# Fitting a minibinder to a RES domain-containing protein

The surface covered by this binder combines a short helix, neighboring strands and the loops around them, with hydrophobic side chains set among charged ones. It belongs to a RES domain-containing protein from Nitrococcus mobilis.

Target sequence: MGRNGSGIMSVRSDAGRIYPLSLVRLLQDNRRYQGTKAVSEGNRSDGFRPAFLDPDTNIVYPSCQADGRLAAVHCLEGLPDELVVSRDEAGHVLEAKPGLIAGFLYGGRFYSREEALRLSQEP

Starting 72-residue minibinder: SGGFTDEQAYELNEIMKDMIKNGGKLSKENKTRMKKVIRKSNADKETRKMVLDAIKERISPKTYSQLSKILL

In silico complex, binder last:
Amino acid sequence: MGRNGSGIMSVRSDAGRIYPLSLVRLLQDNRRYQGTKAVSEGNRSDGFRPAFLDPDTNIVYPSCQADGRLAAVHCLEGLPDELVVSRDEAGHVLEAKPGLIAGFLYGGRFYSREEALRLSQEP
Amino acid sequence: SGGFTDEQAYELNEIMKDMIKNGGKLSKENKTRMKKVIRKSNADKETRKMVLDAIKERISPKTYSQLSKILL
């Protein structure tokens, strides 16, 4: 079953609605998915790599630390300015572009966190 | 253990932005907003502490104490 789902999928469906990708949500999701195959850090293998999808452009951005290195978890600090909505006075990202989807790259394909989790739990 | 819904996480982030914008102070209005979000949430203590930790460096010690009473 596809994620674009049932019936009329208005602009208020699941992505890009009224809830930008906030720091609070991202940190909570990182803890929720920690330790699954879907969030295995890249220093061990070339498995699922944390990334963000911008559905407006279909561009996938790897999750990076502030210094540009690939991050083992989703973090906002390495996002290019075009995806940042707000920062604090020290420059830390507080809010990213509405509709930005946190997920993973695997085998050249982007997977949502939920998809990656389901795949990691299959025998 | 539970966490915040997308709506709850957004509201908490908006409160955080307002505090930072207003010199790291917790207004009476934002105190009420935060208490309401926490009361309605199923978030566990570790998740609520995560919110406090995310803003700790941007608020006064007085505000940190106030938030700790609400979140923890």

The binder's helix 1 runs from target Y19 past V24 to L94 and E95. Its helix 3 meets the target helix at L27, Q28 and R31, and reaches across to D88 and H92. All structures and binding effects here are computed predictions that only experiments could confirm. Each round mutates the current lead, the best design so far.

## The target helix and its flanks

What happens in round 1 with D6E and E46R? Binder D6 rests against target Y19 and forms a salt bridge with R25, while binder E46 pairs with target R31.

Result: The pair is predicted to weaken binding and is dropped. No reliable pose emerges. Placing one arginine beside another may cause repulsion, but this round cannot separate the mutations.

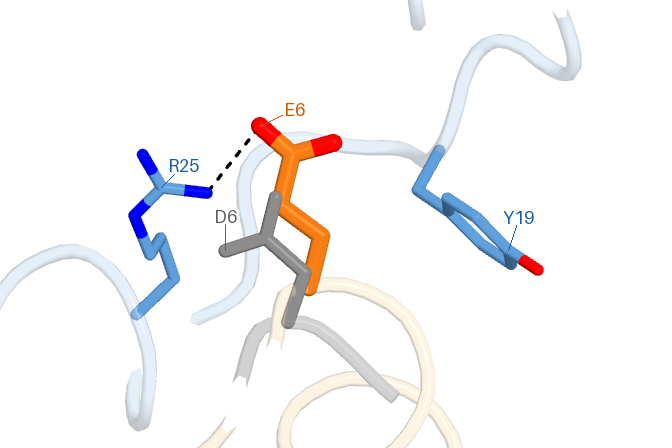
D6E near target Y19 and R25, with the old side chain gray, the new one orange and target residues blue. Dashes in these pictures mark polar contacts in a single prediction; the text counts only contacts that most of the models share.

How does T47E fare in round 2? Binder T47 touches target Q28 and hydrogen-bonds to R31.

Result: A predicted loss, so the starting design stays. The binder's placement is uncertain, but a nearby arginine is apparently not enough to make glutamate suitable here.

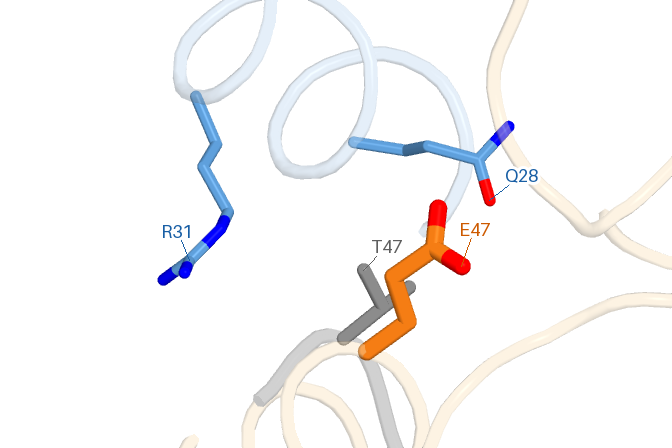
T47E beside target Q28 and R31.

What about I20L with T47L in round 3? Binder I20 lies against target D88 and L94, and T47 meets target Q28 and R31.

Result: The modelled interaction gets stronger, and both mutations enter the current lead. L20 keeps the same partners, while L47 packs against Q28 and R31 without the hydrogen bond. Better nonpolar packing is plausible at either site.

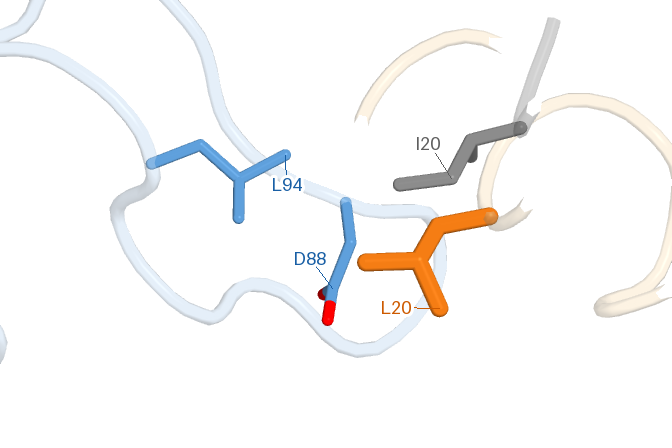
I20L beside target D88 and L94.

Round 4 asks about length: what does D44E do to a binder loop residue that forms a salt bridge with target R31?

Result: It is computed to be unfavorable, and D44 stays. E44 finds no lasting partner on the target, and contacts shift elsewhere. The extra methylene probably carries the charge out of position.

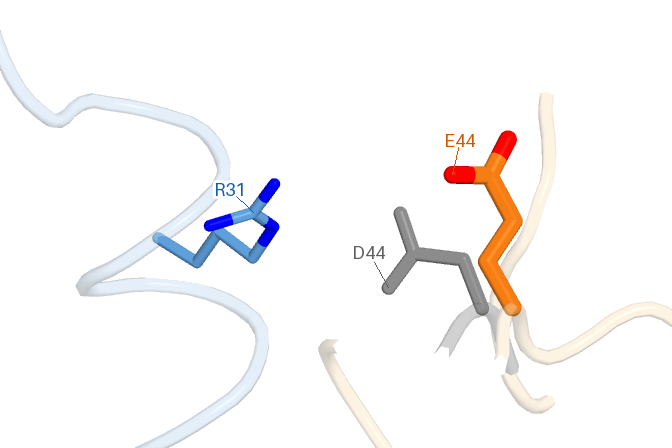
D44E near target R31.

And D6E alone, in round 5? Binder D6 still contacts target Y19 and pairs with R25.

Result: Predicted binding is essentially unchanged, so D6 is retained. Glutamate preserves both interactions, suggesting that either acid fits. This points toward E46R as the problem in round 1, although the background differs.

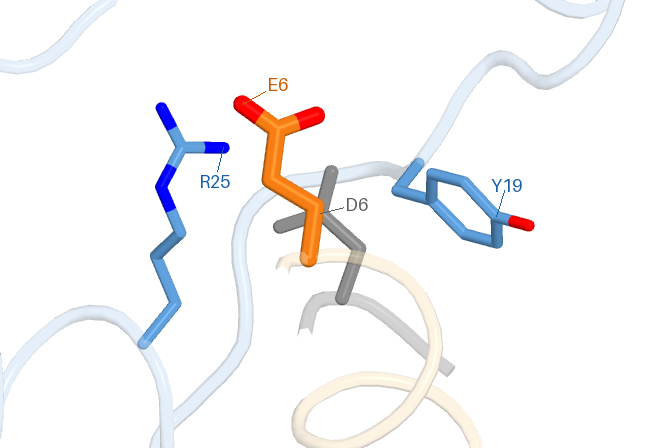
D6E with target Y19 and R25.

What follows from D6K and L47Q in round 6? Binder D6 meets target Y19 and R25, while L47 leans on target Q28 and R31.

Result: A large predicted loss, and neither is kept. There is no dependable pose to inspect. Lysine could repel R25, glutamine could sacrifice nonpolar packing, or both.

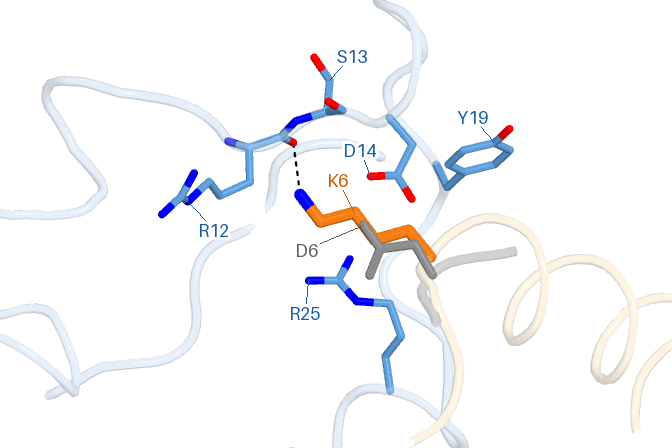
D6K with target R12, S13, D14, Y19 and R25.

## The strand surface around target L94

In round 7, how does L20K affect the binder position lying against target D88 and L94?

Result: It is predicted to weaken binding greatly, so L20 remains. The pose is unresolved, but any attraction to D88 seems outweighed by the cost of putting a charge against hydrophobic L94.

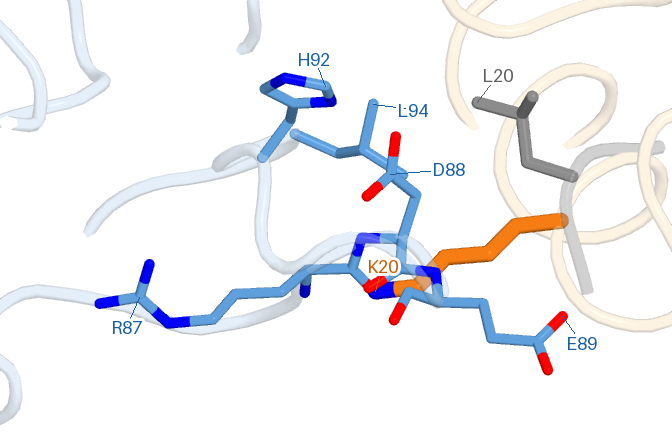
L20K, laid onto the earlier design's pose, with target R87, D88, E89, H92 and L94.

What does M16Y do in round 8? In the current lead, binder M16 touches target V24.

Result: The modelled interaction gets weaker, and methionine stays. Y16 contacts target L94 instead, and binder N13 also loses its packing against V24. A rigid ring may fit this space less well than a flexible chain.

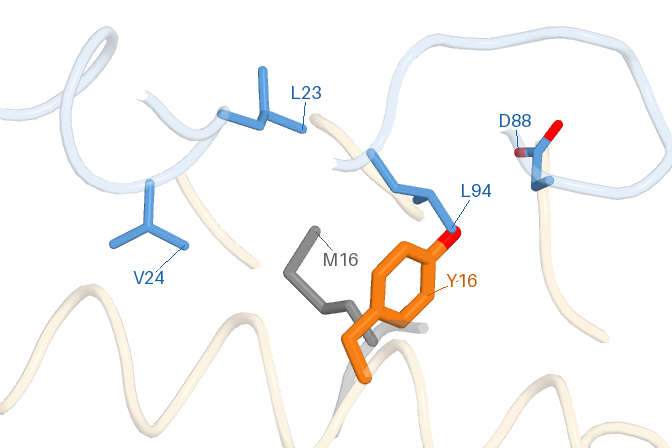
M16Y among target L23, V24, D88 and L94.

How does K17V play out in round 9? Binder K17 lies along target L94 and E95, forming a salt bridge with the latter.

Result: A predicted gain, and V17 joins the current lead. Valine touches both residues without the salt bridge. An exposed ion pair often contributes little because water competes for it, so compact nonpolar contact may be worth more here.

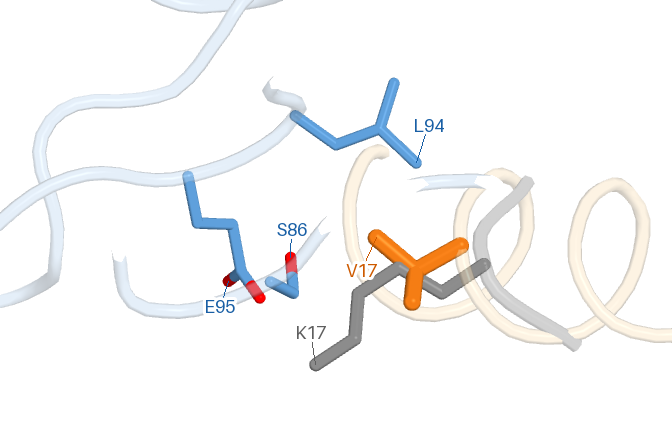
K17V near target S86, L94 and E95.

What about R58V in round 10? Binder R58, on helix 3, pairs with target D88 and rests against H92.

Result: This is computed to be strongly unfavorable and is discarded. V58 only grazes those residues, and binder L20 loses contact with target L94. Arginine's reach and charge both appear useful.

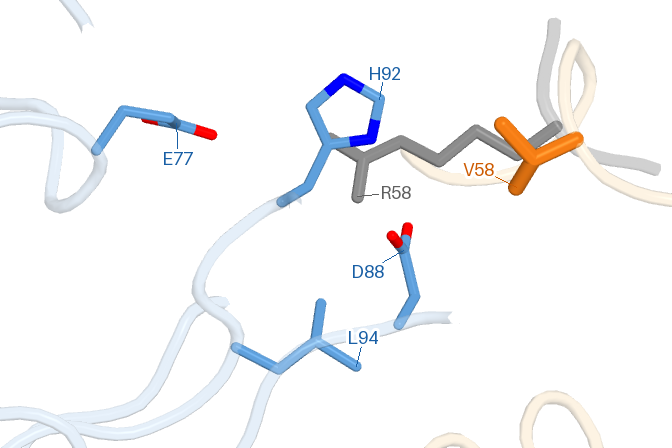
R58V with target E77, D88, H92 and L94.

Does branching matter? Round 11 tries L20I, restoring the original residue where binder L20 now contacts target L94.

Result: Modelled binding becomes much weaker, so leucine stays. I20 touches target D88 instead of L94, and binder L47 loses contact with target R31. Because the two side chains are isomers, shape or leucine's greater helix preference is the likely explanation.

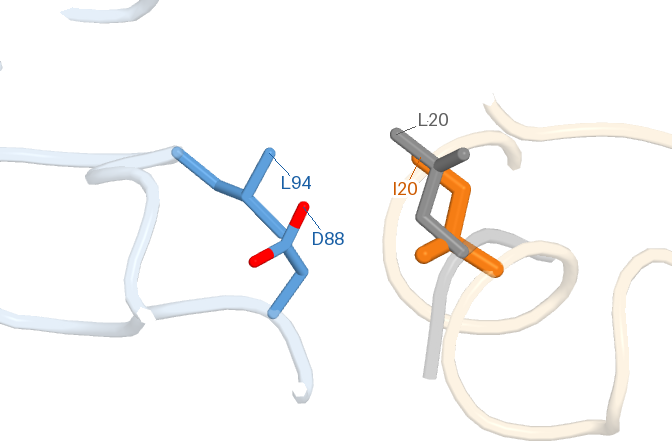
L20I beside target D88 and L94.

## The edges of the interface

What does E46L bring in round 12? Binder E46 packs and forms a salt bridge with target R31, and hydrogen-bonds to Q34.

Result: It is predicted to strengthen binding and is carried forward. L46 gives up the polar interactions but still lies against R31, while binder L47 gains contact with target L27. Leucine may suit the hydrocarbon stem of R31, whose charge can still pair with binder D44.

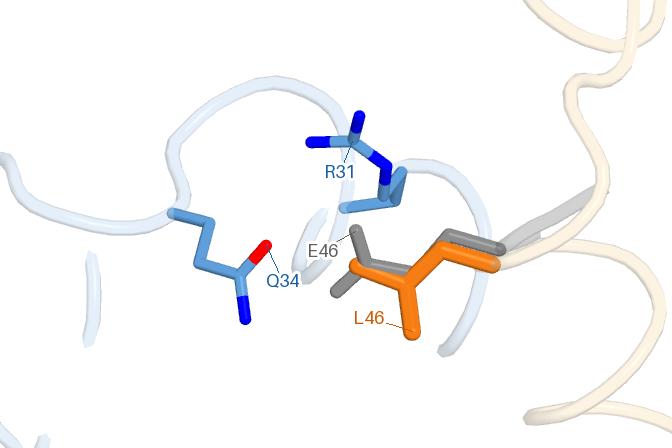
E46L near target R31 and Q34.

How do E14Q and R58H combine in round 13? Binder E14 sits near the like charge of target E95, and R58 engages target D88 and H92.

Result: Together they give a predicted loss, and both are dropped. Q14 hardly reaches E95, while H58 keeps the H92 contact without the D88 salt bridge. Losing that bridge would fit round 10, but the effect of E14Q alone is unknown.

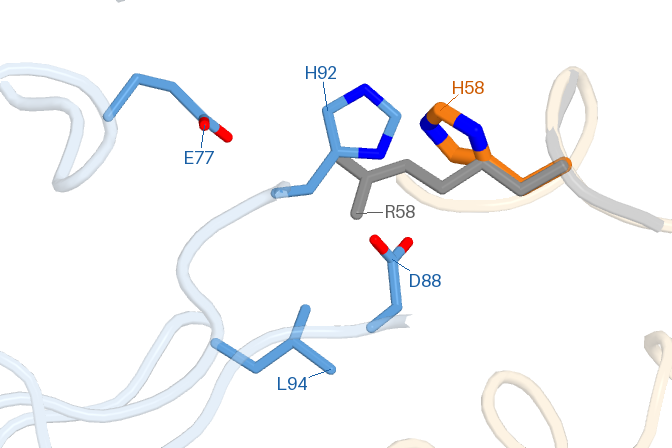
R58H with target E77, D88, H92 and L94.

## Along the target from Y19 to R31

What happens with N13Y in round 14? Binder N13 touches target S22 and V24, and hydrogen-bonds to the backbone of V24 and L94.

Result: Predicted binding weakens sharply, and N13 stays. Tyrosine touches target S22 and E95 and retains a bond to L94, but loses the V24 interactions. The small amide seems better shaped to link these stretches of backbone.

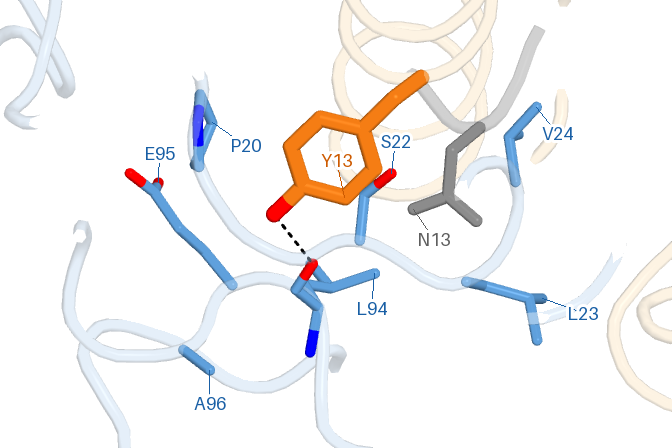
N13Y among target P20, S22, L23, V24, L94, E95 and A96.

How do F4Y and L12F fare in round 15? Both binder residues contact target V24, and the backbone of F4 hydrogen-bonds to target Q28.

Result: The combination is computed to be unfavorable and is set aside. Those contacts survive and Y4 adds packing against Q28, but binder N13 loses its bond to the V24 backbone. Extra bulk from either mutation may displace it.

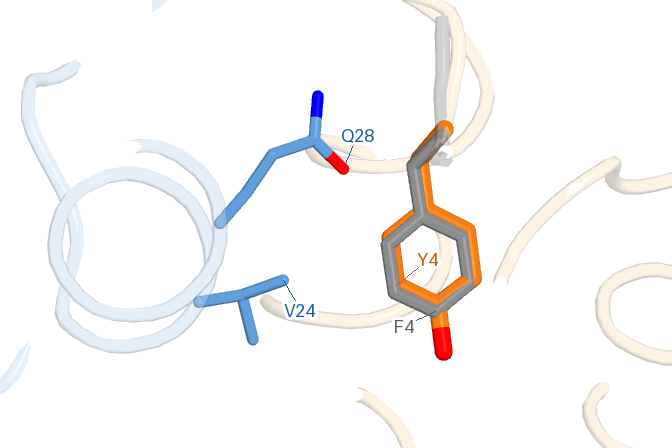
F4Y near target V24 and Q28, with the old binder laid onto the new pose.

In round 16, what does E7H change where binder E7 leans on target Y19?

Result: The modelled interaction holds about level, so E7 remains. H7 hydrogen-bonds to Y19, perhaps merely replacing a bond that water would otherwise supply.

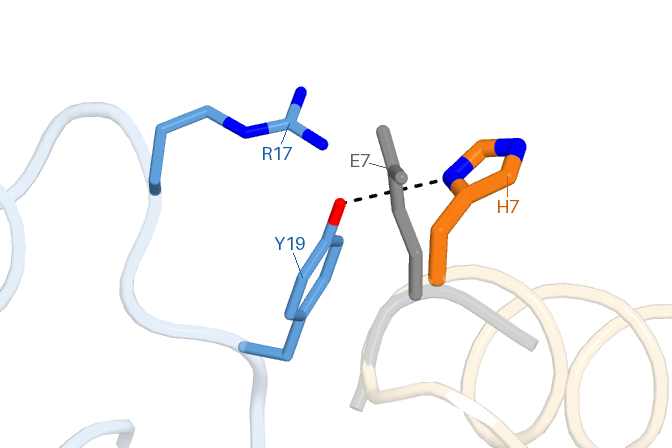
E7H near target R17 and Y19.

What does L47T, a return to the starting residue, do in round 17? Binder L47 now spans target L27, Q28 and R31.

Result: A large predicted loss leaves leucine in place. T47 reaches only Q28, suggesting that it is too short to cover this face of the helix. With round 11, this supports a contribution from each mutation in round 3.

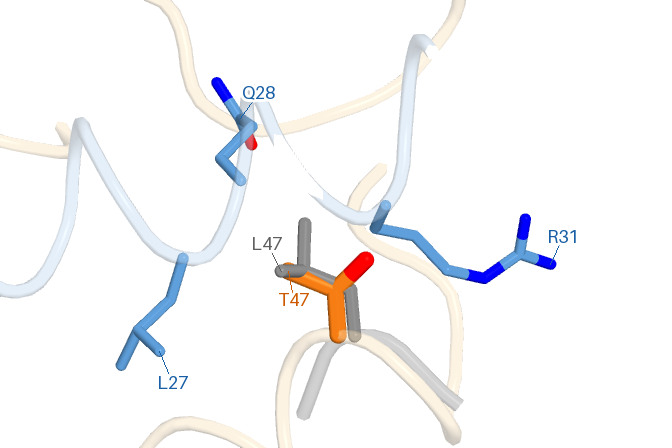
L47T beside target L27, Q28 and R31.

And how does L47H, in round 18, affect that same contact with target L27, Q28 and R31?

Result: It is predicted to weaken binding substantially and is not kept. H47 touches Q28 and R31 but misses L27, and binder F4, L12 and N13 lose interactions with target V24. A polar ring appears to be a poor substitute for an aliphatic chain here.

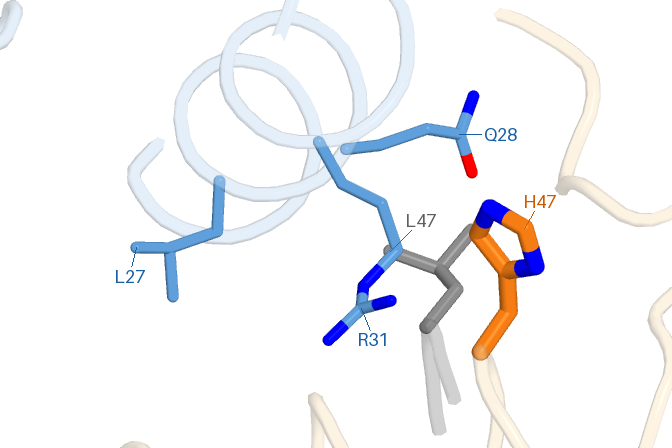
L47H beside target L27, Q28 and R31.

## The whole interface

The best design comes from round 12. It carries K17V, I20L, E46L and T47L, and is predicted to bind far more strongly than the start.

Final sequence: SGGFTDEQAYELNEIMVDMLKNGGKLSKENKTRMKKVIRKSNADKLLRKMVLDAIKERISPKTYSQLSKILL

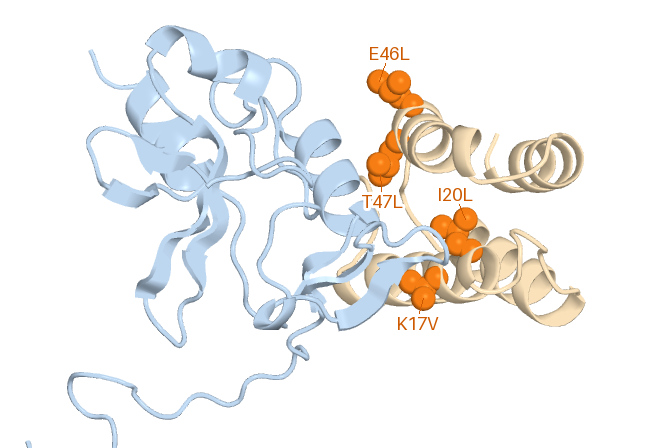
The final complex, with the target pale blue, the binder pale orange and side chains that differ from the start as orange spheres.

The predictions favor aliphatic side chains on two patches. Binder V17 and L20 cover target L94, while binder L46 and L47 lie against target R31, with L47 extending to L27. Shape counts as well as hydrophobicity, since isoleucine is computed to be a poor replacement at position 20. Around target V24, the preference is to keep binder F4, L12 and M16.

They also favor particular polar residues on the binder: a small amide at 13 for the target backbone, aspartate at 44 for target R31, and arginine at 58 for target D88. Position 6 accepts either acid opposite target R25, and position 7 accepts glutamate or histidine.

The modelled losses argue against lysine at binder position 20, polar or charged residues at 47, shorter side chains at 58, a longer acid at 44 and added aromatic bulk near target V24. Salt bridges need judging individually, because those at binder positions 44 and 58 appear worth keeping, while those at 17 and 46 give way to nonpolar contacts with a predicted gain.